The site on this glutaredoxin from the abalone Haliotis poses a problem of mixed chemistry. Its helices and loops expose hydrocarbon side chains among amides, lysines and arginines, so a binder has to cover greasy surface while accommodating polar and charged neighbors. The starting design is a minibinder of 82 residues in three helices. All structures and outcomes here are computed, and none of these binders has been made or tested.

Target sequence: MNFFRKGLRNAVANTHCFVRFSGSYRTASAIKMSEVKQLVNSKIAGKKVMVFSKSSCPYCAKAKAVFKKYVGDILSEDEYEVMEIETNSKCGEIQDYLGSITGGRTVPRVFINGKFLGGGDETAAADRSGQLKSFLQA

Starting binder: SERELKEILEQFRIYVRRMFRAIQRGASDRELLFYVKKANYYREKFGRLFNRSGLKNSPELKAEFEQVINMLLTANQIALSR

Here is the predicted structure of the unmutated complex.
């Protein structure tokens, strides 16, 4: 329906106007989202648990093993996603963007509820402390 | 207060994530409009309180806010492109 589509366009324009007017973030020309940013941000926001991984990485295997314990229990299969980034032609750009938002280019990069948790060691530590269960049930 | 800012920020994050999940489900523009309006409400509320509070020396809150804005801009781009 054109009514709701027009309303959506107006609401989106409000966000862009806020960004320009407030000076809080960046200019209108900088609002364009690269293909890589769109991909990564969609993955982070779209799943309860999102793991950016390389399939041969031992720390990535460590993080995945932790989450596998909860899949089928407090974490449903459709709430958990792993992206093996080495198969993507833009792997380096993905790592660059992940680096800019997390402070490190290394894998794994683990996000829960859209918020950065850490790498493999941080995931294992959160599991040992019981904090991981709390994050998964939030 | 900082506690109040954190609570508003979490509401902002929640509605941005709901918008993404709705996009993934193929939800109607009516549903997307509801989530983007809620996200905008909490974005504006955070901005006003943050500026008024003088919490210039809370770079972590500012960085988190900017990250959720980036996620919202991404969701907006996807929603308008379909």
């Amino acid at each position: 329906m054109n009514f709701f589509r027009k309303g959506l366009r107006n609401a989106v324009a409000n966000t862009h106007c806020f960004v320009r007017f407030s000076g809080s973030y960046r200019t209108a020309s900088a609002i364009k989202m690269s293909e890589v940013k769109q991909l990564v941000n969609s993955k982070i926001a779209g799943k309860k648990v999102m793991v950016f991984s390389k399939s041969s990485c031992p720390y990535c295997a460590k993080a995945k093993a932790v989450f596998k314990k909860y899949v089928g229990d407090i974490l449903s299969e459709d709430e958990y996603e792993v992206m093996e980034i080495e198969t993507n032609s833009k792997c380096g750009e993905i790592q660059d963007y992940l680096g800019s938002i997390t402070g490190g280019r290394t894998v794994p990069r683990v996000f829960i509820n859209g918020k950065f948790l850490g790498g493999g060691d941080e995931t294992a530590a959160a599991d040992r402390s019981g904090q991981l269960k709390s994050f998964l049930q939030a | 207060s900082e506690r109040e800012l954190k609570e508003i920020l979490e509401q902002f994050r929640i509605y941005v994530r709901r918008m993404f999940r709705a996009i993934q489900r193929g939800a109607s523009d009516r549903e997307l409009l509801f989530y983007v309006k809620k996200a905008n409400y909490y974005r504006e509320k955070f901005g006003r309180l943050f500026n008024r509070s003088g919490l210039k020396n809370s770079p972590e809150l500012k960085a988190e806010f900017e990250q959720v804005i980036n996620m919202l801009l991404t969701a907006n781009q996807i929603a308008l492109s379909r």

Every mutation is in the binder, and each candidate is compared with the baseline, the best design up to that point.

Arg17→Gln comes out behind in the prediction. From the first helix, the arginine rests against the target's Ala45 and Asn113 and hydrogen-bonds to the backbone of Lys47. Glutamine is shorter and neutral, and may be unable to span that gap. The model cannot place this candidate with confidence, so its contacts are unknown, and arginine stays.

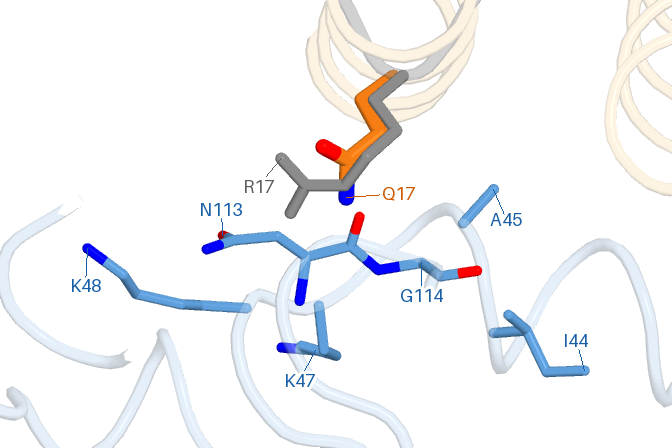
Arg17→Gln near the target's Ala45, Lys47 and Asn113, with the old side chain in gray, the new one in orange and target residues in blue. Here and below, any dashes link polar atoms that lie close in one sampled model; the description keeps to bonds found in a majority of the models.

Arg30→Lys leaves the prediction about level. Both side chains lie against the target's Phe4 from the second helix, probably through their hydrocarbon stems. Elsewhere, the binder's Arg13 trades its proximity to the like-charged Lys115 for contact with Gly114, and its Phe65 meets Tyr25, but the baseline stands.

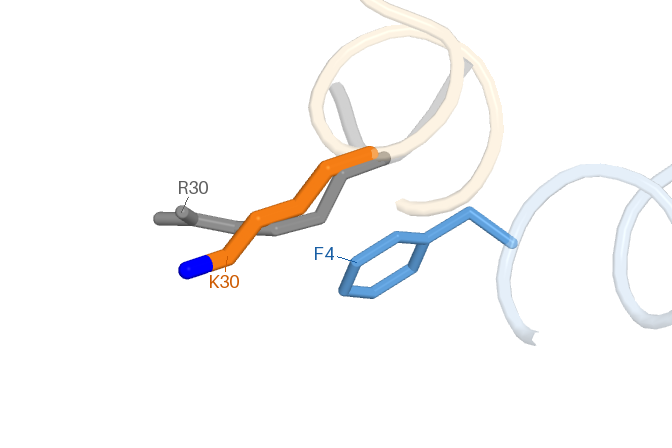
Arg30→Lys beside the target's Phe4.

With Leu73→Met, the binder is about as likely to bind, by the model. Leucine on the third helix touches the target's Ile31 and Met33, while methionine keeps only Ile31. Either hydrophobic side chain seems adequate against this loop, and leucine is retained.

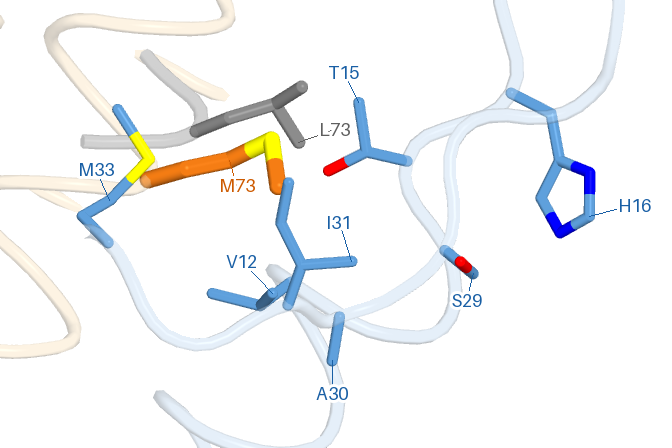
Leu73→Met with target residues including Ile31 and Met33.

Gln67→Phe comes out far ahead in the prediction. The glutamine, on the third helix, has no lasting contact with the target, whereas the phenyl ring settles against its Ile44 and Ile101. The binder's Arg13 also picks up Gly114. Covering the isoleucines with a nonpolar group, which shields them from water, is the likely source of the gain. Phe67 enters the baseline.

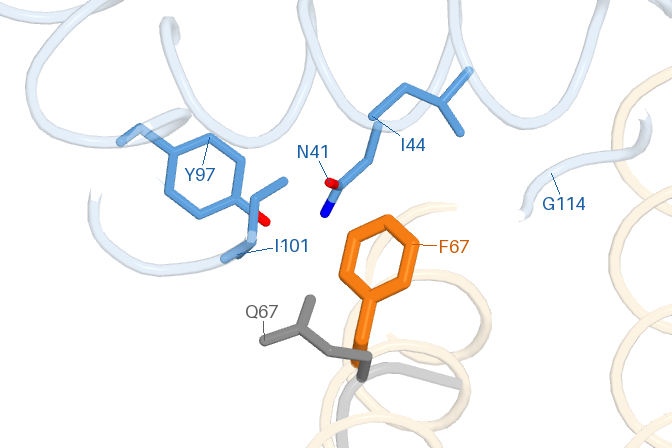
Gln67→Phe with the target's Asn41, Ile44, Tyr97, Ile101 and Gly114.

Tyr42→Phe makes no appreciable difference to the prediction. Neither ring at this second-helix position engages the target consistently, so removing the hydroxyl takes nothing obvious from the interface. Tyrosine remains.

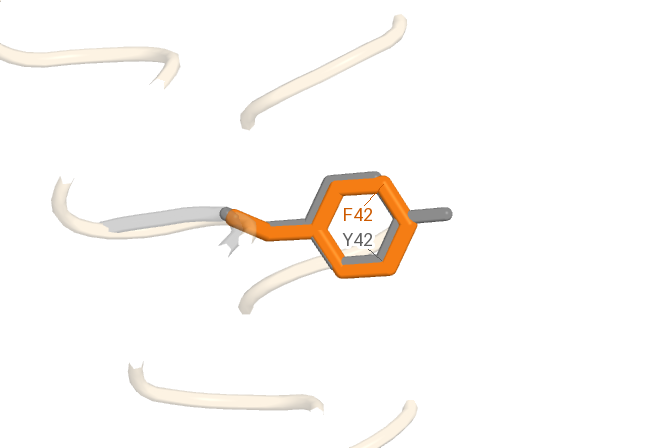
Tyr42→Phe, with no target residue near enough to be drawn.

For Arg43→Lys, the model again sees little change. On the second helix, arginine hydrogen-bonds to the target's Asn14 and leans on Phe18. Lysine gives up that bond and lies along Thr15 and Phe18, while the binder's Asn76 gains a hydrogen bond to Thr15. The bond to Asn14 appears replaceable, but the mutation is not adopted.

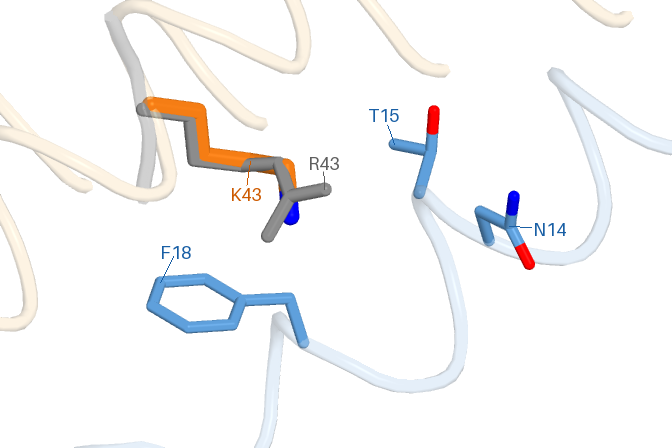
Arg43→Lys among the target's Asn14, Thr15 and Phe18.

Phe67→Leu is more likely to bind, by the model, than the phenylalanine baseline. Where the ring pressed on the target's Ile44 and Ile101, leucine only grazes Asn41, Ile101, Phe111 and Gly114. These lighter contacts do not explain the gain by themselves. Elsewhere, the binder's Leu73 gains contact with Met33 and its Asn76 bonds to Thr15, although its Met71 leaves Asn41. A smaller hydrophobe may let the third helix seat better as a whole. Leu67 is carried forward.

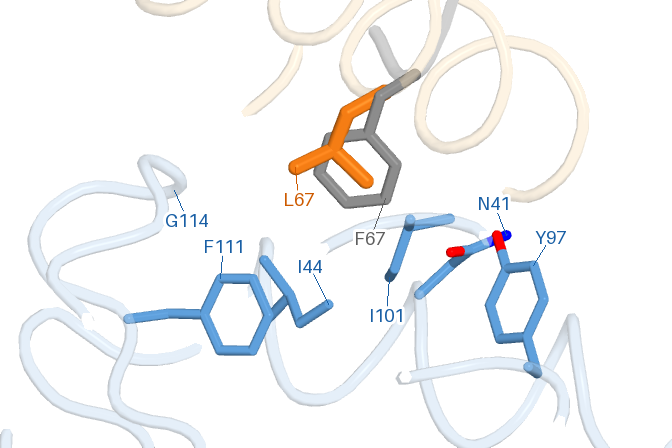
Phe67→Leu with target residues including Ile44, Ile101 and Phe111.

Glu64→Asn falls behind in the prediction. The third-helix glutamate forms a salt bridge with the target's Lys115, while the shorter, uncharged asparagine finds no stable partner. The binder's Ile78 also slips off Gln38. Losing the charge pair is the most direct explanation, and Glu64 is kept.

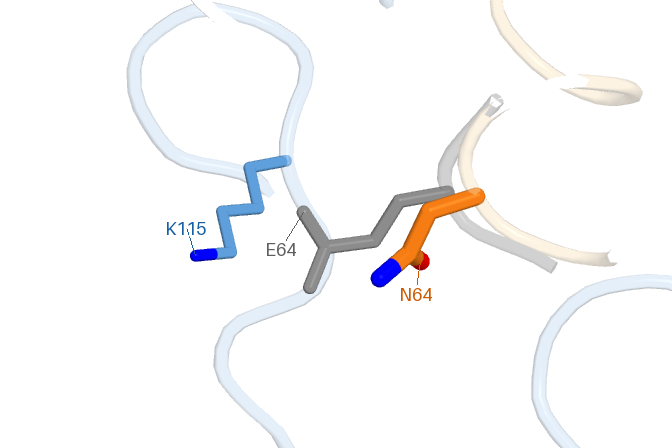
Glu64→Asn opposite the target's Lys115.

Leu80→Gln finishes roughly even with the baseline in the model. Near the end of the third helix, leucine contacts the target's Leu8, Arg9 and Val12. Glutamine holds on to Val12 and has a backbone hydrogen bond with Arg5, which may offset the lost packing. Leucine stays in place.

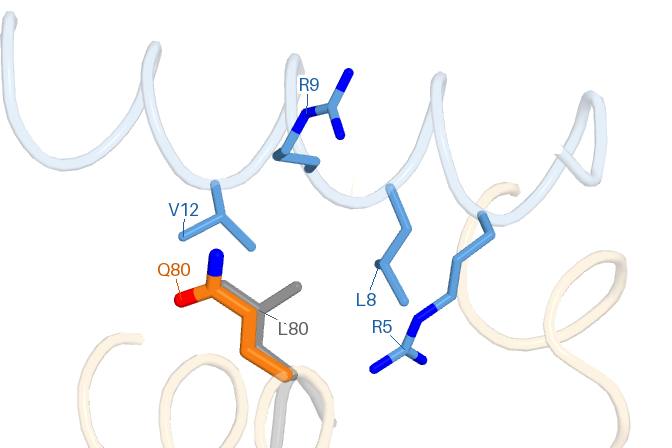
Leu80→Gln with the target's Arg5, Leu8, Arg9 and Val12.

Asp29→Glu is also neutral in the prediction. Aspartate, early in the second helix, touches the target's Phe4 and Arg5 and forms a salt bridge with the latter. The longer acid preserves the bridge and the packing against Arg5 but leaves Phe4. Elsewhere, the binder's Leu73 reaches Ala28 and its Arg82 is no longer close to Arg5. With no net benefit, the baseline is unchanged.

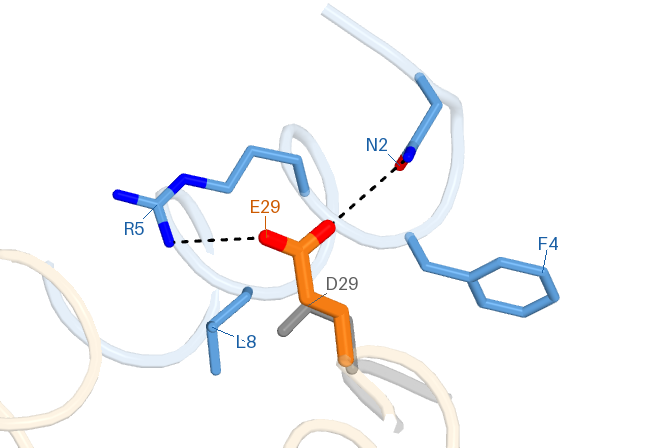
Asp29→Glu near the target's Asn2, Phe4, Arg5 and Leu8.

Arg17→Glu makes the binder much less likely to bind, by the model. As with glutamine, no reliable pose emerges to compare with the arginine's packing on the target's Ala45 and Asn113 and its bond to the Lys47 backbone. Both replacements are shorter and lack the guanidinium group. Glutamate also cannot donate a side-chain hydrogen bond and would be repelled by backbone carbonyls, which could explain the larger setback despite the nearby target lysines. Arg17 is retained.

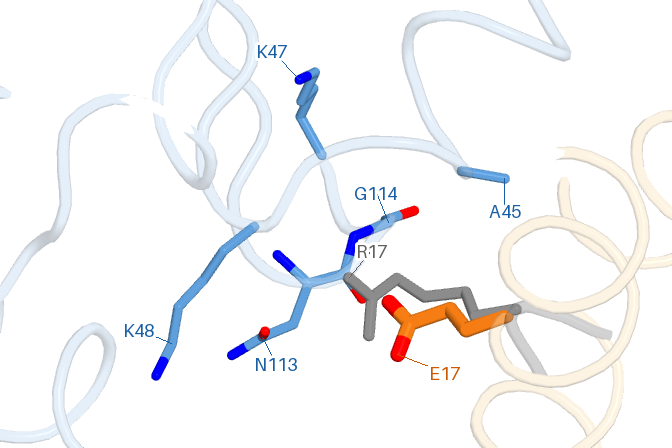
Arg17→Glu with the target's Ala45, Lys47, Lys48, Asn113 and Gly114.

Gln77→Tyr comes out behind in the prediction. From the third helix, glutamine lies against the target's Met33 and hydrogen-bonds both to that residue's backbone and to Gln38. Tyrosine touches the same residues without those bonds, and the binder's Leu73 loses Met33. This spot seems to suit a slender amide better than a bulky ring, so glutamine stays.

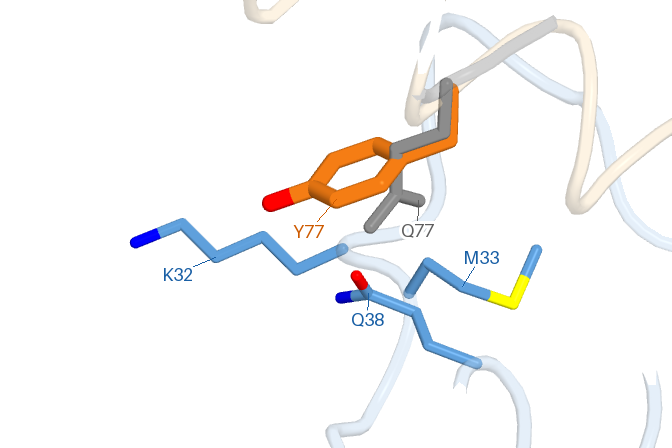
Gln77→Tyr beside the target's Lys32, Met33 and Gln38.

Met71→Gln lowers the predicted likelihood of binding. Methionine, in the middle of the third helix, covers the target's Ile44 and Ala45. Glutamine keeps Ala45 and bonds to the backbone of Gly114, but it lets go of Ile44, and the binder's Arg17 loses its bond to the Lys47 backbone. The new polar contact apparently fails to repay those losses, and the candidate is set aside.

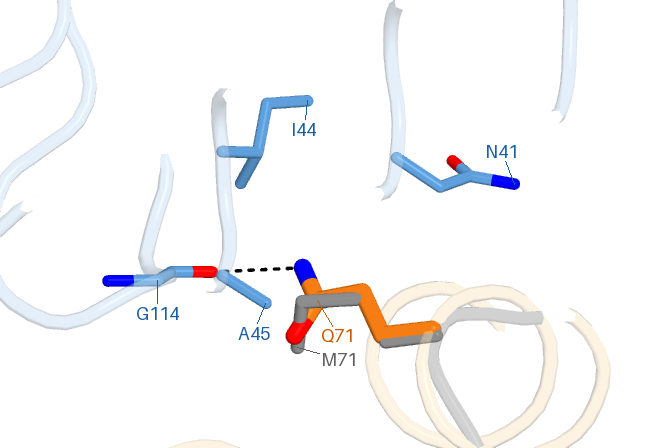
Met71→Gln with the target's Asn41, Ile44, Ala45 and Gly114.

Ile69→Arg lands far behind in the prediction. The third-helix isoleucine makes no persistent target contact, and arginine merely brushes the target's Ala28. The binder's Met71 regains Asn41, but its Leu73 loses Met33 and its Gln77 loses the bond to Gln38. These shifts hardly account for so large a drop. Possibly isoleucine supports the binder's own fold, or a positive charge is unwelcome here. Ile69 remains.

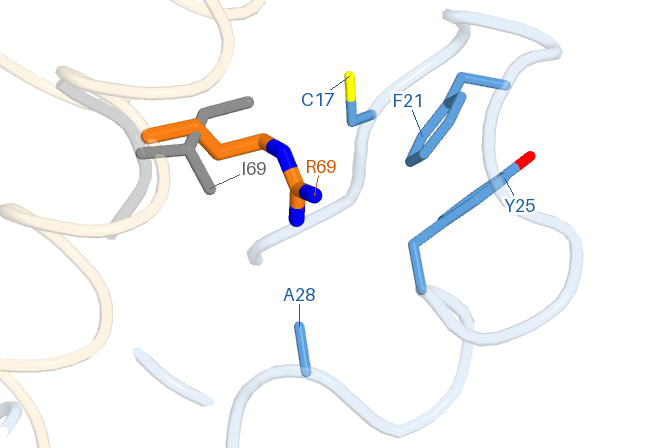
Ile69→Arg near the target's Cys17, Phe21, Tyr25 and Ala28.

Leu72→Ile neither helps nor hurts noticeably in the model. Both isomers sit against the target's Thr15 from the third helix, suggesting that the branching matters little. The binder's Gln77 loses its bond to Gln38 here too, without evident cost. The baseline keeps leucine.

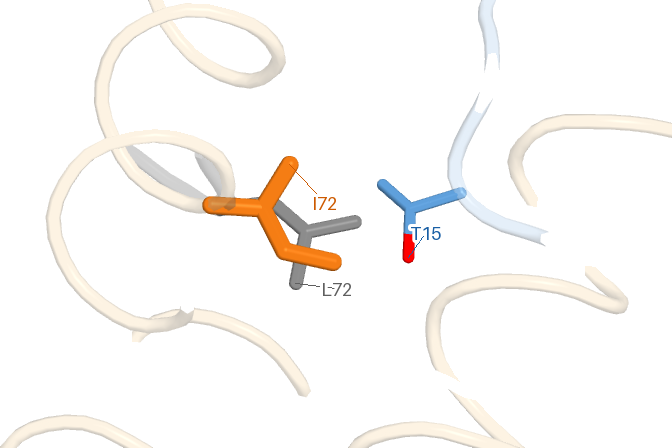
Leu72→Ile against the target's Thr15.

Asp29→Pro leaves the binder about as likely to bind, by the model. Proline still contacts the target's Phe4 and Arg5 but cannot form the salt bridge. The binder's Gln77 and Ile78 lose contacts with Gln38, while its Arg82 moves clear of Arg5. Proline is often tolerated at the start of a helix, and since it does about as well as either acid, the bridge looks dispensable. Aspartate is kept.

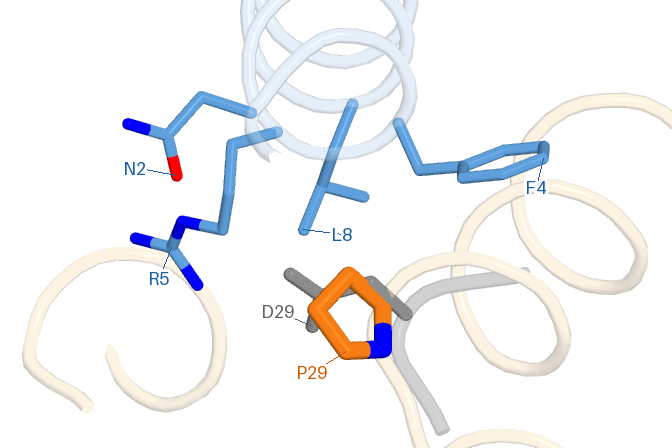
Asp29→Pro with the target's Asn2, Phe4, Arg5 and Leu8.

Arg82→Tyr is far less likely to bind, by the model. The binder's terminal arginine has a backbone hydrogen bond with the target's Arg5, despite their like charges. Tyrosine removes the repulsion but loses the bond and only skims Arg5. The lost bond may contribute, though the contacts leave the size of the decline unexplained. Arg82 stays.

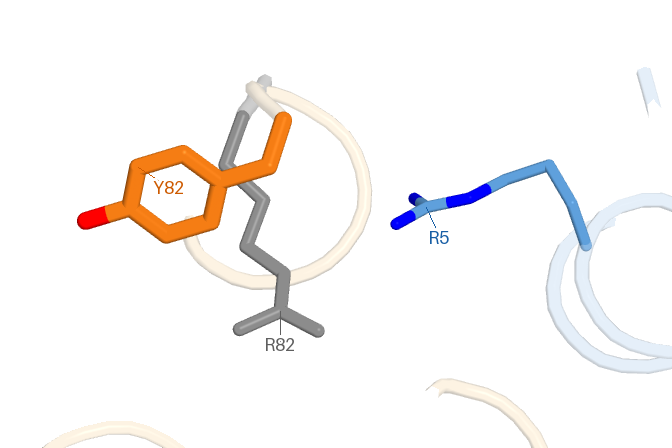
Arg82→Tyr next to the target's Arg5.

Arg43→Met comes out far ahead in the prediction. Arginine's hydrogen bond to the target's Asn14 gives way to methionine packed against Thr15 and Phe18. Around it, the binder's Asn40 gains packing on Thr15, its Glu44 on Phe18 and its Leu73 on Ile31. Lysine reached the same residues as methionine on an earlier baseline without benefit, so the advantage plausibly lies in covering this patch without bringing a charge to it. Met43 joins the baseline.

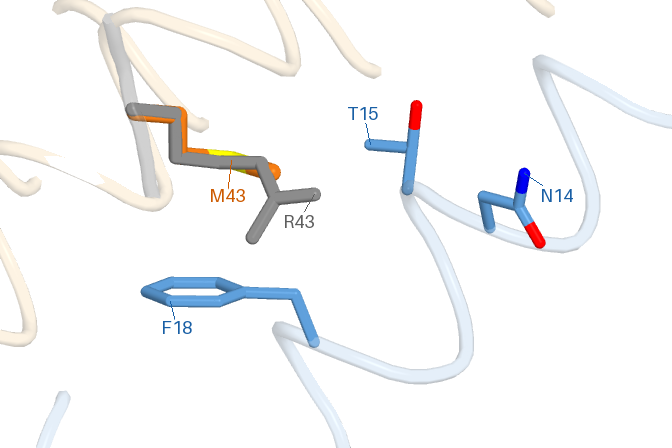
Arg43→Met with the target's Asn14, Thr15 and Phe18.

The best design overall carries Arg43→Met/Gln67→Leu. It comes out far ahead of the starting binder in the prediction, with a confidently modelled interface.

Final binder: SERELKEILEQFRIYVRRMFRAIQRGASDRELLFYVKKANYYMEKFGRLFNRSGLKNSPELKAEFELVINMLLTANQIALSR

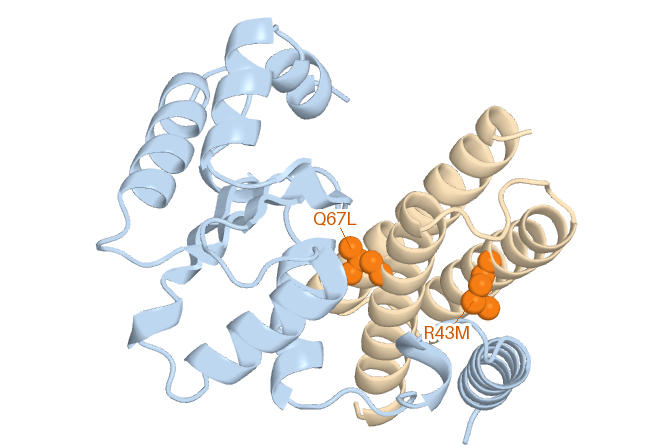
The whole final complex, with the target in pale blue, the binder in pale orange and the side chains that differ from the start as orange spheres.

For this target, the predictions favor uncharged, hydrophobic side chains at three binder positions: methionine at 43 against the target's Thr15 and Phe18, leucine in preference to phenylalanine at 67 beside Ile101, and methionine at 71 over Ile44 and Ala45. They also favor well-placed polar groups, namely Arg17 reaching the target backbone at Ala45 and Lys47, Glu64 paired with Lys115, and Gln77 bonded to Met33 and Gln38. The binder's Phe20, Val36, Asn40, Phe65 and Thr74 also contribute contacts, though their requirements are untested.

The model tolerates the substitutions tried at binder positions 29, 30, 42, 72, 73 and 80. It disfavors shorter replacements for Arg17, especially an acid, as well as asparagine at 64, glutamine at 67 or 71, and tyrosine at 77. Ile69 and Arg82 are best preserved too, since the replacement tried at each brings a large predicted loss that their modest role at the interface would not suggest.